The target is acyl-coenzyme A thioesterase THEM4, from bacteria.

Target sequence: MNEGLADLSGLDQVRELLAKGLQPPFGEKLAISLIEADYGHAVFEGMPDASAYNPMGTVHGGYIATMLDSACAVATHTGLKPGFAYTTLELKVSFLRPLTERSGVVRAVGRLVSIGGRAAFAEATVHDGDGRLSATATSTLLIFQPR

Starting minibinder sequence: EETELMVQRFSNKKGDEVLIFRSPNGHVTVDVEGDKVTITLDDGTKLVYKKDDPKAAEAIRKHVKKLLEN

Predicted complex (target, then binder):
């Protein structure tokens, strides 16, 4: 029986990637990391500095949105059957508190709300290093099999 | 109509890389670790090359092209 990465369930794929420290190139570019995953659950961390700022001197909303999007996506990935794929259709972010390089480790937690044959819904939050809620997101993802 | 090819790419700072190519016709995984390239076909066959061996690139192109053929 073939048990290569491509044949695994989404959960087992994520677990293997996490164990090997492998992630999509955009995560490397932004220096964010998946640190934890389980069925319907994913945690990312990052430590943004001034290079991630908007012109107003706080962490760029795009950086925060990337963390939220990644947490939603991996939470969904863990719910996939073998051979299935996904892509984000909608990400809605609410920015509640600004972040700076003094905010410490920024932590995004994603959860899979539901997954069906064609669609998944996920949610995520971002907290700062003091545990304060800084942003929330909801996401809709398309679920499909290449055919 | 068209056969779609999906490609997933993962990497780390050590230079390790995994590419997964997938279509309705099957899948091919390319795993780069250190000086070794392993190509895993959907029947479980593994083709192993040194990273800079031009035969690795040839094998990748050959087997990925098959994913687009009916």
């Amino acid at each position: 029986m073939n048990e290569g990465l491509a044949d695994l369930s989404g959960l087992d794929q994520v677990r293997e990637l996490l164990a090997k420290g492998l992630q999509p190139p955009f995560g490397e570019k932004l220096a964010i990391s998946l640190i934890e995953a389980d069925y319907g659950h994913a945690v990312f961390e990052g430590m943004p500095d001034a290079s991630a700022y908007n012109p107003m001197g706080t962490v760029h909303g795009g950086y925060i949105a990337t963390m939220l999007d990644s947490a939603c996506a991996v939470a969904t990935h863990t719910g996939l059957k073998p051979g299935f794929a996904y892509t984000t259709l909608e990400l809605k972010v609410s920015f509640l508190r600004p972040l700076t390089e003094r905010s410490g480790v920024v932590r995004a937690v994603g959860r899979l709300v539901s997954i069906g044959g064609r669609a998944a819904f996920a949610e995520a939050t971002v907290h700062d290093g003091d545990g304060r809620l800084s942003a929330t997101a909801t996401s809709t993802l398309l679920i499909f099999q290449p055919r | 109509e068209e056969t779609e090819l999906m490609v997933q790419r993962f990497s780390n700072k050590k230079g390790d890389e995994v590419l997964i190519f997938r279509s309705p016709n099957g899948h091919v995984t390319v795993d780069v670790e250190g000086d070794k390239v392993t190509i895993t076909l959907d029947d479980g066959t593994k083709l192993v090359y040194k990273k800079d061996d031009p035969k690795a690139a040839e094998a990748i192109r050959k087997h990925v092209k098959k994913l687009l053929e009916n």

Every structure and every change in binding described here is a computed prediction, with nothing measured.

## Step 1: Arg9

What happens to affinity when the binder has proline in place of Arg9?

Predicted affinity falls. Arg9, in the binder's first strand, rests against target Pro25, whereas the variant cannot be placed reliably on the target. Proline lacks a backbone amide hydrogen and fits strands poorly, so it may distort this one. The starting sequence remains the working design.

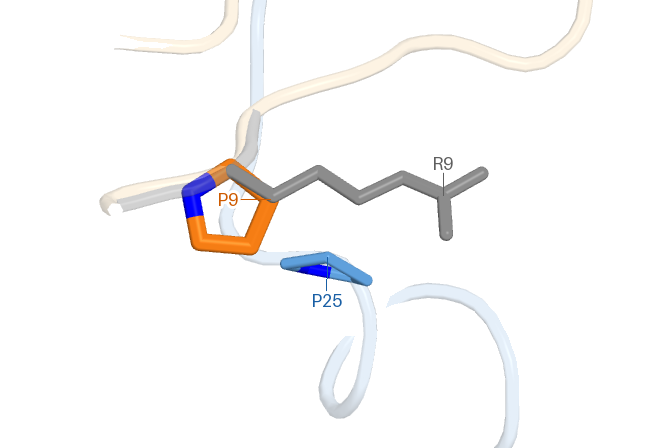
Proline in place of binder Arg9 near target Pro25, with the old side chain gray, the new one orange and the target blue. Throughout, dashed lines are the polar contacts of just the one model drawn; the text follows the consensus of the predictions, so the two can differ.

## Step 2: Gln8, Phe10, Ser11 and Asp42

Is it an upgrade to give the binder serine in place of Gln8, isoleucine in place of Phe10, glutamate in place of Ser11 and leucine in place of Asp42?

No, it is a large predicted downgrade, and the set is dropped. In the working design, Phe10 nestles among target Leu17, Leu22, Gln23 and Pro24. The backbones of binder Ser11 and Asp42 hydrogen-bond to target Gln23 and Asn2 respectively, while Gln8 has no lasting partner. The variant has no dependable binding arrangement. Losing the aromatic ring is a plausible cause, but no substitution is tested alone.

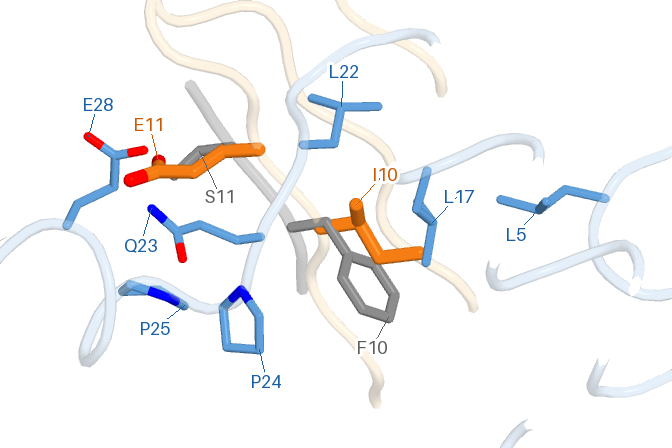
Isoleucine in place of binder Phe10 and glutamate in place of Ser11, overlaid on the earlier pose near target Leu17, Leu22, Gln23 and Pro24.

## Step 3: Lys13

How would binding shift if the binder took on tyrosine in place of Lys13?

It is predicted to weaken, so lysine stays. This loop residue only grazes target Glu28, and with tyrosine the binder's placement becomes uncertain. A loose attraction between opposite charges may have been lost.

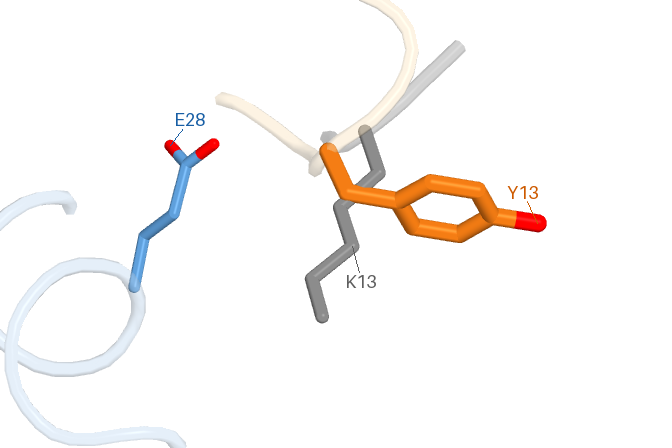
Tyrosine in place of binder Lys13, beside target Glu28.

## Step 4: Phe10 and Arg22

Is a binder with tyrosine in place of Phe10 and glutamine in place of Arg22 worse at binding than the working design?

No, it is predicted to be better, and both substitutions carry forward. Tyr10 keeps the ring's contacts with target Leu17, Leu22, Gln23 and Pro24. In the second strand, Arg22 hydrogen-bonds to the backbone of target Ala6; the shorter, neutral Gln22 bonds to that of target Gly83 instead and still meets Pro146. Binder Glu4 also gains a hydrogen bond to the backbone of target Arg147. The credit cannot be divided between the substitutions.

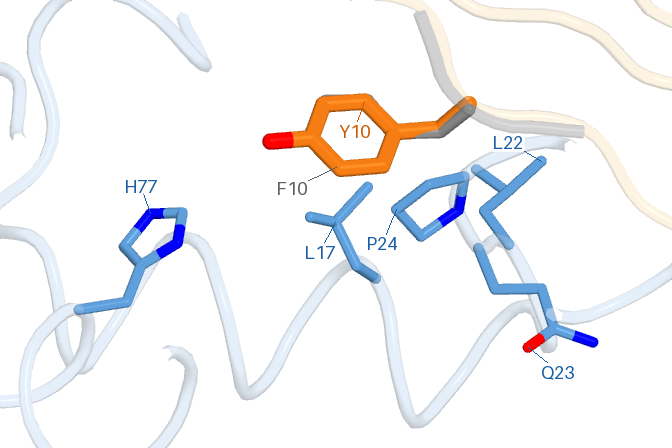
Tyrosine in place of binder Phe10, with target Leu17, Leu22, Gln23, Pro24 and His77.

## Step 5: Glu4

What does leucine in place of binder Glu4 do to affinity?

It reduces predicted affinity, so glutamate is kept. From its loop, Glu4 lies against target Arg147 and hydrogen-bonds to that residue's backbone through both its own backbone and its side chain. Leucine's side chain cannot make such a bond, which may be why the variant finds no well-defined position on the target.

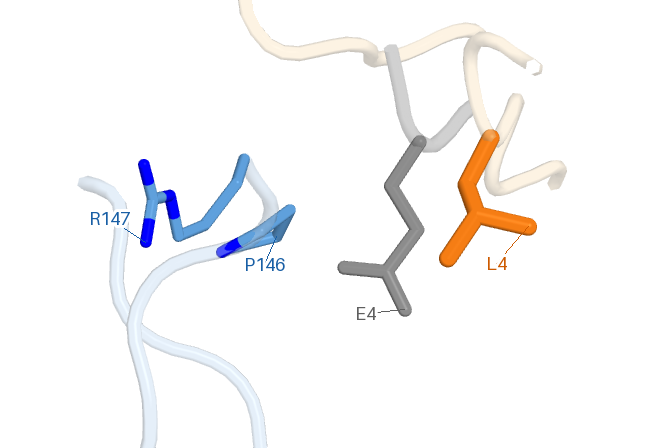
Leucine in place of binder Glu4, near target Pro146 and Arg147.

## Step 6: Tyr10 and Val18

Is phenylalanine in place of Tyr10, together with leucine in place of Val18, an upgrade for the binder?

No, the prediction is a downgrade, and neither is retained. Tyr10 sits in the patch around target Leu22, and Val18, in the second strand, touches target Asn2. The variant's placement is too uncertain to show new contacts. Either the missing hydroxyl or the bulkier leucine could be responsible.

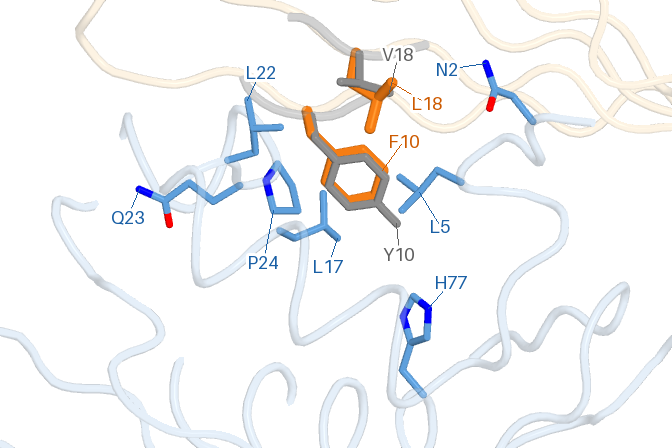
Phenylalanine in place of binder Tyr10 and leucine in place of Val18, near target Asn2, Leu5, Leu17 and Leu22.

## Step 7: Ser23

How would binding respond to methionine in place of binder Ser23?

It is expected to weaken, and the working design stands. Ser23, in the second strand, brushes target Pro146, while methionine finds no consistent partner. Binder Val18 gains contact with target Leu22, but binder Gln22 loses its hydrogen bond to target Gly83 and its contact with Pro146. The long side chain may unsettle its neighbor.

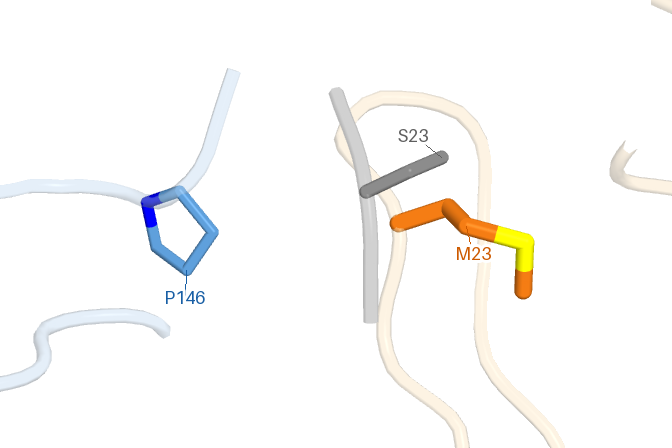
Methionine in place of binder Ser23, near target Pro146.

## Step 8: Thr38

How would binding shift with tryptophan in place of binder Thr38?

It would likely weaken, according to the prediction, so threonine remains. Neither side chain engages the target steadily from this fourth-strand site. Binder Val18 picks up target Leu22, but binder Asn12 loses its hydrogen bond to the backbone of target Lys20, suggesting an indirect cost of the added bulk.

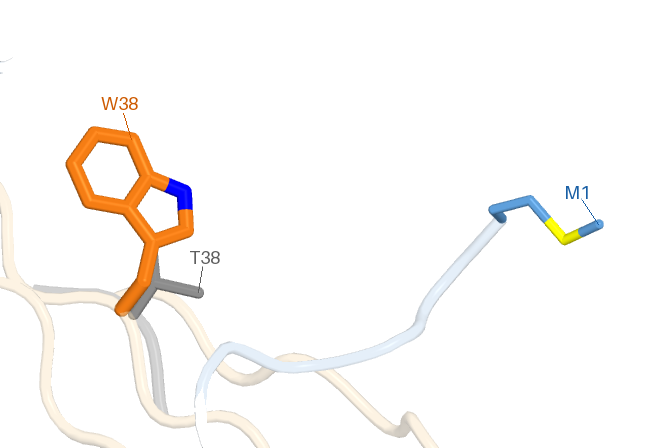
Tryptophan in place of binder Thr38, with target Met1.

## Step 9: Ile20

Does the variant with leucine in place of binder Ile20 bind less well than the working design?

Yes, its computed binding is worse, and it is set aside. This second-strand position trades target Leu5 for Ala6, while binder Val18 gains target Leu22. Isoleucine branches close to the backbone and favors strands, so its shape may suit the site better despite the identical size.

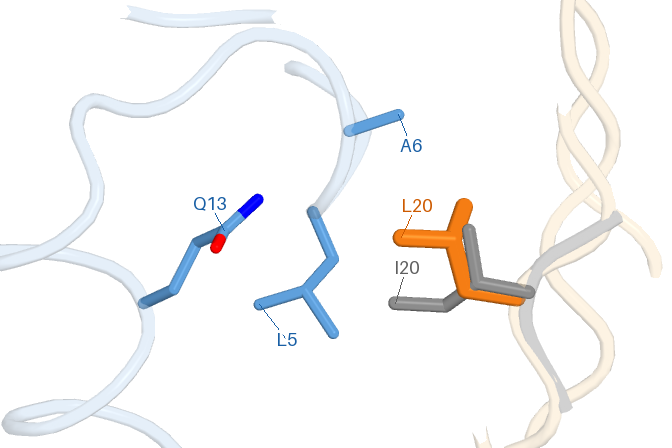
Leucine in place of binder Ile20, with target Leu5, Ala6 and Gln13.

## Step 10: Glu1

What does isoleucine in place of binder Glu1 do to affinity?

It lowers modelled affinity, so Glu1 stays. Neither residue holds on to the target, yet nearby binder Glu4 loses its packing against target Arg147 and its side-chain hydrogen bond there. That loss may matter, although the contacts do not reveal how it arises.

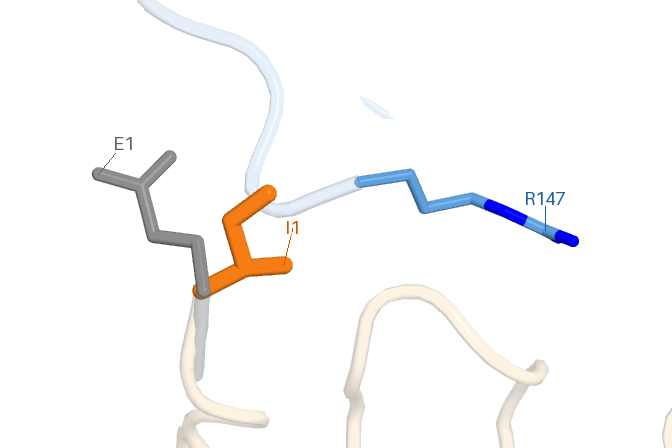
Isoleucine in place of binder Glu1, with target Arg147.

## Step 11: Thr40

What happens to affinity when phenylalanine is introduced in place of binder Thr40?

Predicted affinity rises, and Phe40 joins the working design. Threonine, in the fourth strand, scarcely reaches target Gly4, whereas the ring lies along target Met1, Asn2, Glu3 and Gly4. Binder Val18 adds contacts with target Met1 and Leu22, and binder Thr29 with target Gly4. A broad aromatic face appears to give the target's N-terminal loop something to rest on.

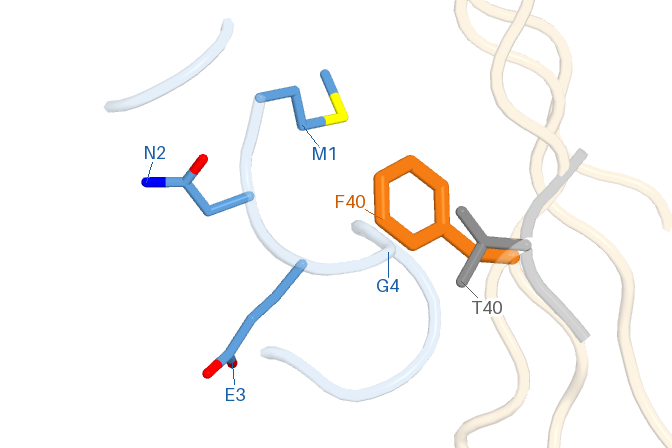
Phenylalanine in place of binder Thr40, with target Met1, Asn2, Glu3 and Gly4.

## Step 12: Phe21, Pro24, Thr29 and Asp42

Is the binder upgraded by tyrosine in place of Phe21, serine in place of Pro24, glutamate in place of Thr29 and serine in place of Asp42?

Yes, an upgrade is predicted, and all four are adopted. In the third strand, Thr29 meets only target Gly4; Glu29 also reaches target Leu5 and hydrogen-bonds to the backbones of Leu5 and Ala6. A carboxylate is a natural partner for exposed backbone amides. Binder Ser24 gives up proline's contact with target Pro146 but stays against Arg147 and bonds to its backbone.

Binder positions 21 and 42 have no stable target contact before or after. Binder Val18 and Ile20 lose target Leu22 and Leu5 respectively, and binder His27 loses its hydrogen bond to target Asp7. The new bonds may outweigh these losses, though no single substitution can be credited.

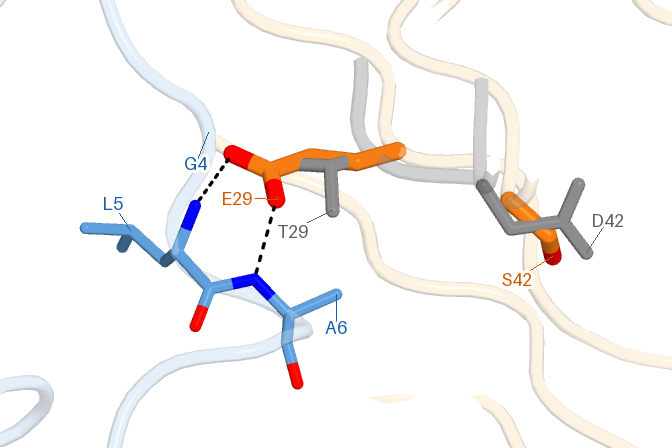
Glutamate in place of binder Thr29 and serine in place of Asp42, with target Gly4, Leu5 and Ala6.

## Step 13: Asp16

How would binding change if the binder took on proline in place of Asp16?

It is predicted to weaken sharply, so aspartate is retained. Both residues merely skim target Leu22. However, binder Tyr10 loses contact with that leucine, and binder Glu4 loses a hydrogen bond to target Arg147. New interactions, from binder Asn12 to the backbone of target Gly21 and from binder Lys13 to target Glu28, evidently do not compensate. Proline may deform the second strand and shift the interface.

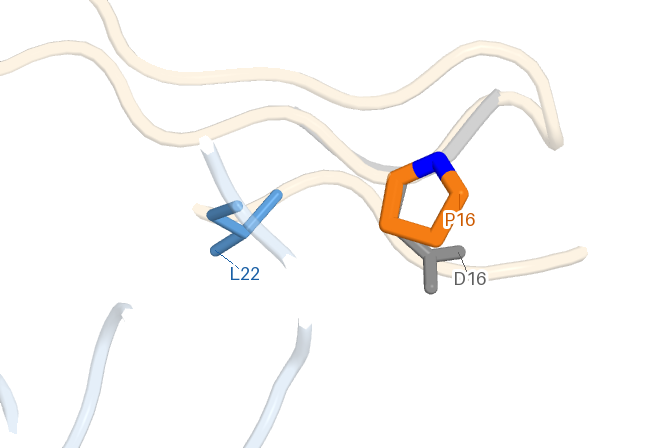
Proline in place of binder Asp16, near target Leu22.

## Step 14: Met6

Is the variant with leucine in place of binder Met6 worse at binding than the working design?

No, its modelled binding is better, and Leu6 is kept. This first-strand position lets go of target Ala85 but stays against Phe144 and Pro146. Binder Glu4 gains contact with target Pro146 and binder Glu33 bonds to the backbone of target Met1, while binder Ser24 no longer leans on target Arg147. The less flexible leucine may fit this nonpolar patch more economically.

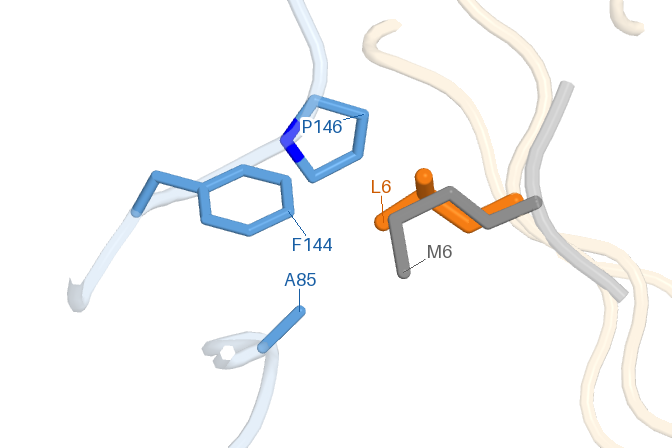
Leucine in place of binder Met6, with target Ala85, Phe144 and Pro146.

## Step 15: Asn12

What does glutamine in place of binder Asn12 do to affinity?

It greatly reduces predicted affinity, and asparagine stays. Both residues touch target Leu22 from the first strand, but only asparagine hydrogen-bonds to the backbone of target Lys20. One extra methylene probably puts the amide out of position. The contacts just gained by binder Glu4 and Glu33 also vanish, although binder Val18 and Ser24 regain packing on target Leu22 and Arg147 respectively.

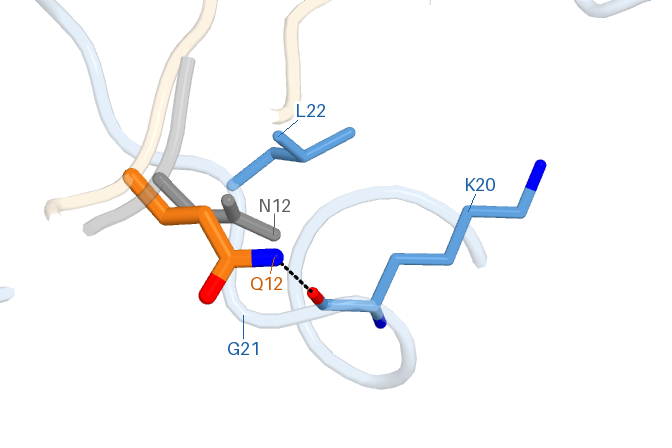
Glutamine in place of binder Asn12, with target Lys20, Gly21 and Leu22.

## Step 16: Val18, Ser24, Phe40 and His63

What happens to affinity when the binder has leucine in place of Val18, aspartate in place of Ser24, tyrosine in place of Phe40 and alanine in place of His63?

Computed affinity falls, so none carries forward. Leu18 presses on target Leu5 and Leu22, which valine only grazes. However, Asp24 touches target Arg147 without serine's hydrogen bond, and Tyr40 keeps target Glu3 and Gly4 but loses Asn2. Position 63, in the binder's helix, makes no lasting contact either way. Binder Glu4 loses target Pro146, and binder Glu33 its bond to target Met1. Any of these losses could contribute.

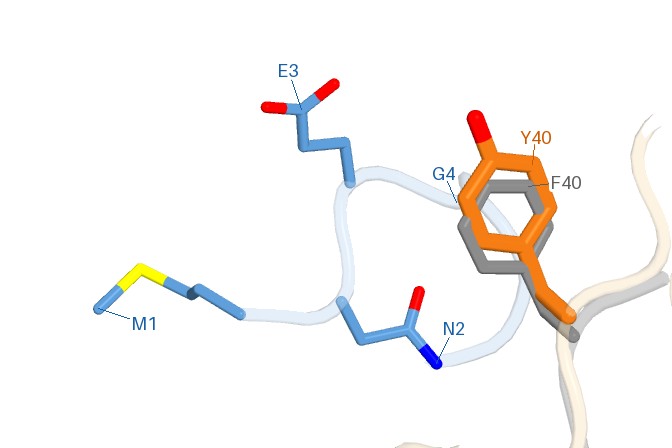
Tyrosine in place of binder Phe40, with target Met1, Asn2, Glu3 and Gly4.

## Step 17: Gln8, Tyr10, Ser24 and Lys46

Is a binder with leucine in place of Gln8, phenylalanine in place of Tyr10, phenylalanine in place of Ser24 and glutamine in place of Lys46 an upgrade?

No, it is a steep predicted downgrade, and the working design is unchanged. Leu8 settles against target His77 and Gln46 bonds to the backbone of target Asn2, where their predecessors make only glancing contact. Phe10 keeps tyrosine's partners, and binder Val18 and Ile20 gain nonpolar contacts. Yet Phe24 meets target Arg147 without a hydrogen bond, and binder Asn12 and Glu33 lose theirs to target Lys20 and Met1. Extra packing seems a poor exchange for these bonds, though the substitutions cannot be judged separately.

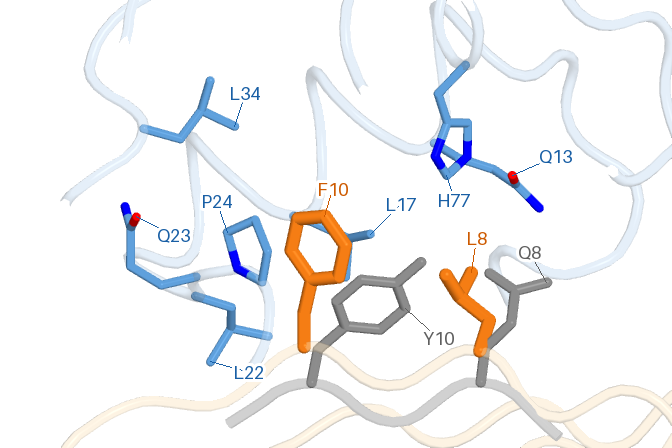
Phenylalanine in place of binder Tyr10 and leucine in place of Gln8, near target Leu17, Leu22, Pro24 and His77.

## Step 18: Thr3 and Ser23

How would binding shift if the binder took on lysine in place of Thr3 and threonine in place of Ser23?

It is predicted to strengthen, and both are kept. Before and after, binder position 3 only brushes target Arg147, and position 23 only brushes target Pro146. The contacts do not explain the gain.

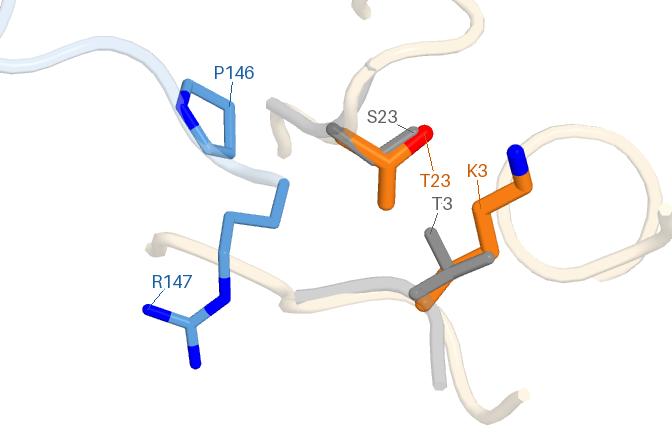
Lysine in place of binder Thr3 and threonine in place of Ser23, with target Pro146 and Arg147.

## What this target wants from a binder

The design from step 18 is the best overall, with a confidently modelled interface and far better predicted binding than the start.

Final sequence: EEKELLVQRYSNKKGDEVLIYQTSNGHVEVDVEGDKVTIFLSDGTKLVYKKDDPKAAEAIRKHVKKLLEN

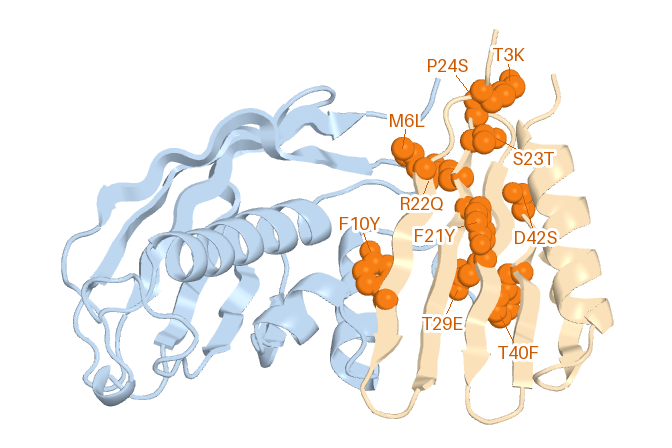
The final complex, with the target pale blue, the binder pale orange and side chains that differ from the start as orange spheres.

The predictions favor an aromatic ring at binder position 10, tyrosine in the best design, against target Leu17, Leu22, Gln23 and Pro24. Beside it, binder Ser11 pairs backbones with target Gln23, and the short amide of binder Asn12 reaches the backbone of target Lys20.

Along the target's N-terminal loop, they favor phenylalanine at binder position 40 and isoleucine over leucine at 20, supported by binder Val18 and His27. Binder Glu29 bonds to the backbone of target Leu5 and Ala6. At the target's other end, they favor binder Leu6 against Phe144 and Pro146, and binder Glu4 bonded to Arg147, with binder Gln22 reaching target Gly83 nearby. The evidence for Tyr10, Gln22 and Glu29 comes only from combined substitutions.

The predictions disfavor proline in the binder's first two strands, a longer side chain at position 12, and large hydrophobic replacements at positions 1, 4, 13, 23 and 38. Added packing tends not to pay when it costs the hydrogen bonds that hold the binder to the target's backbone.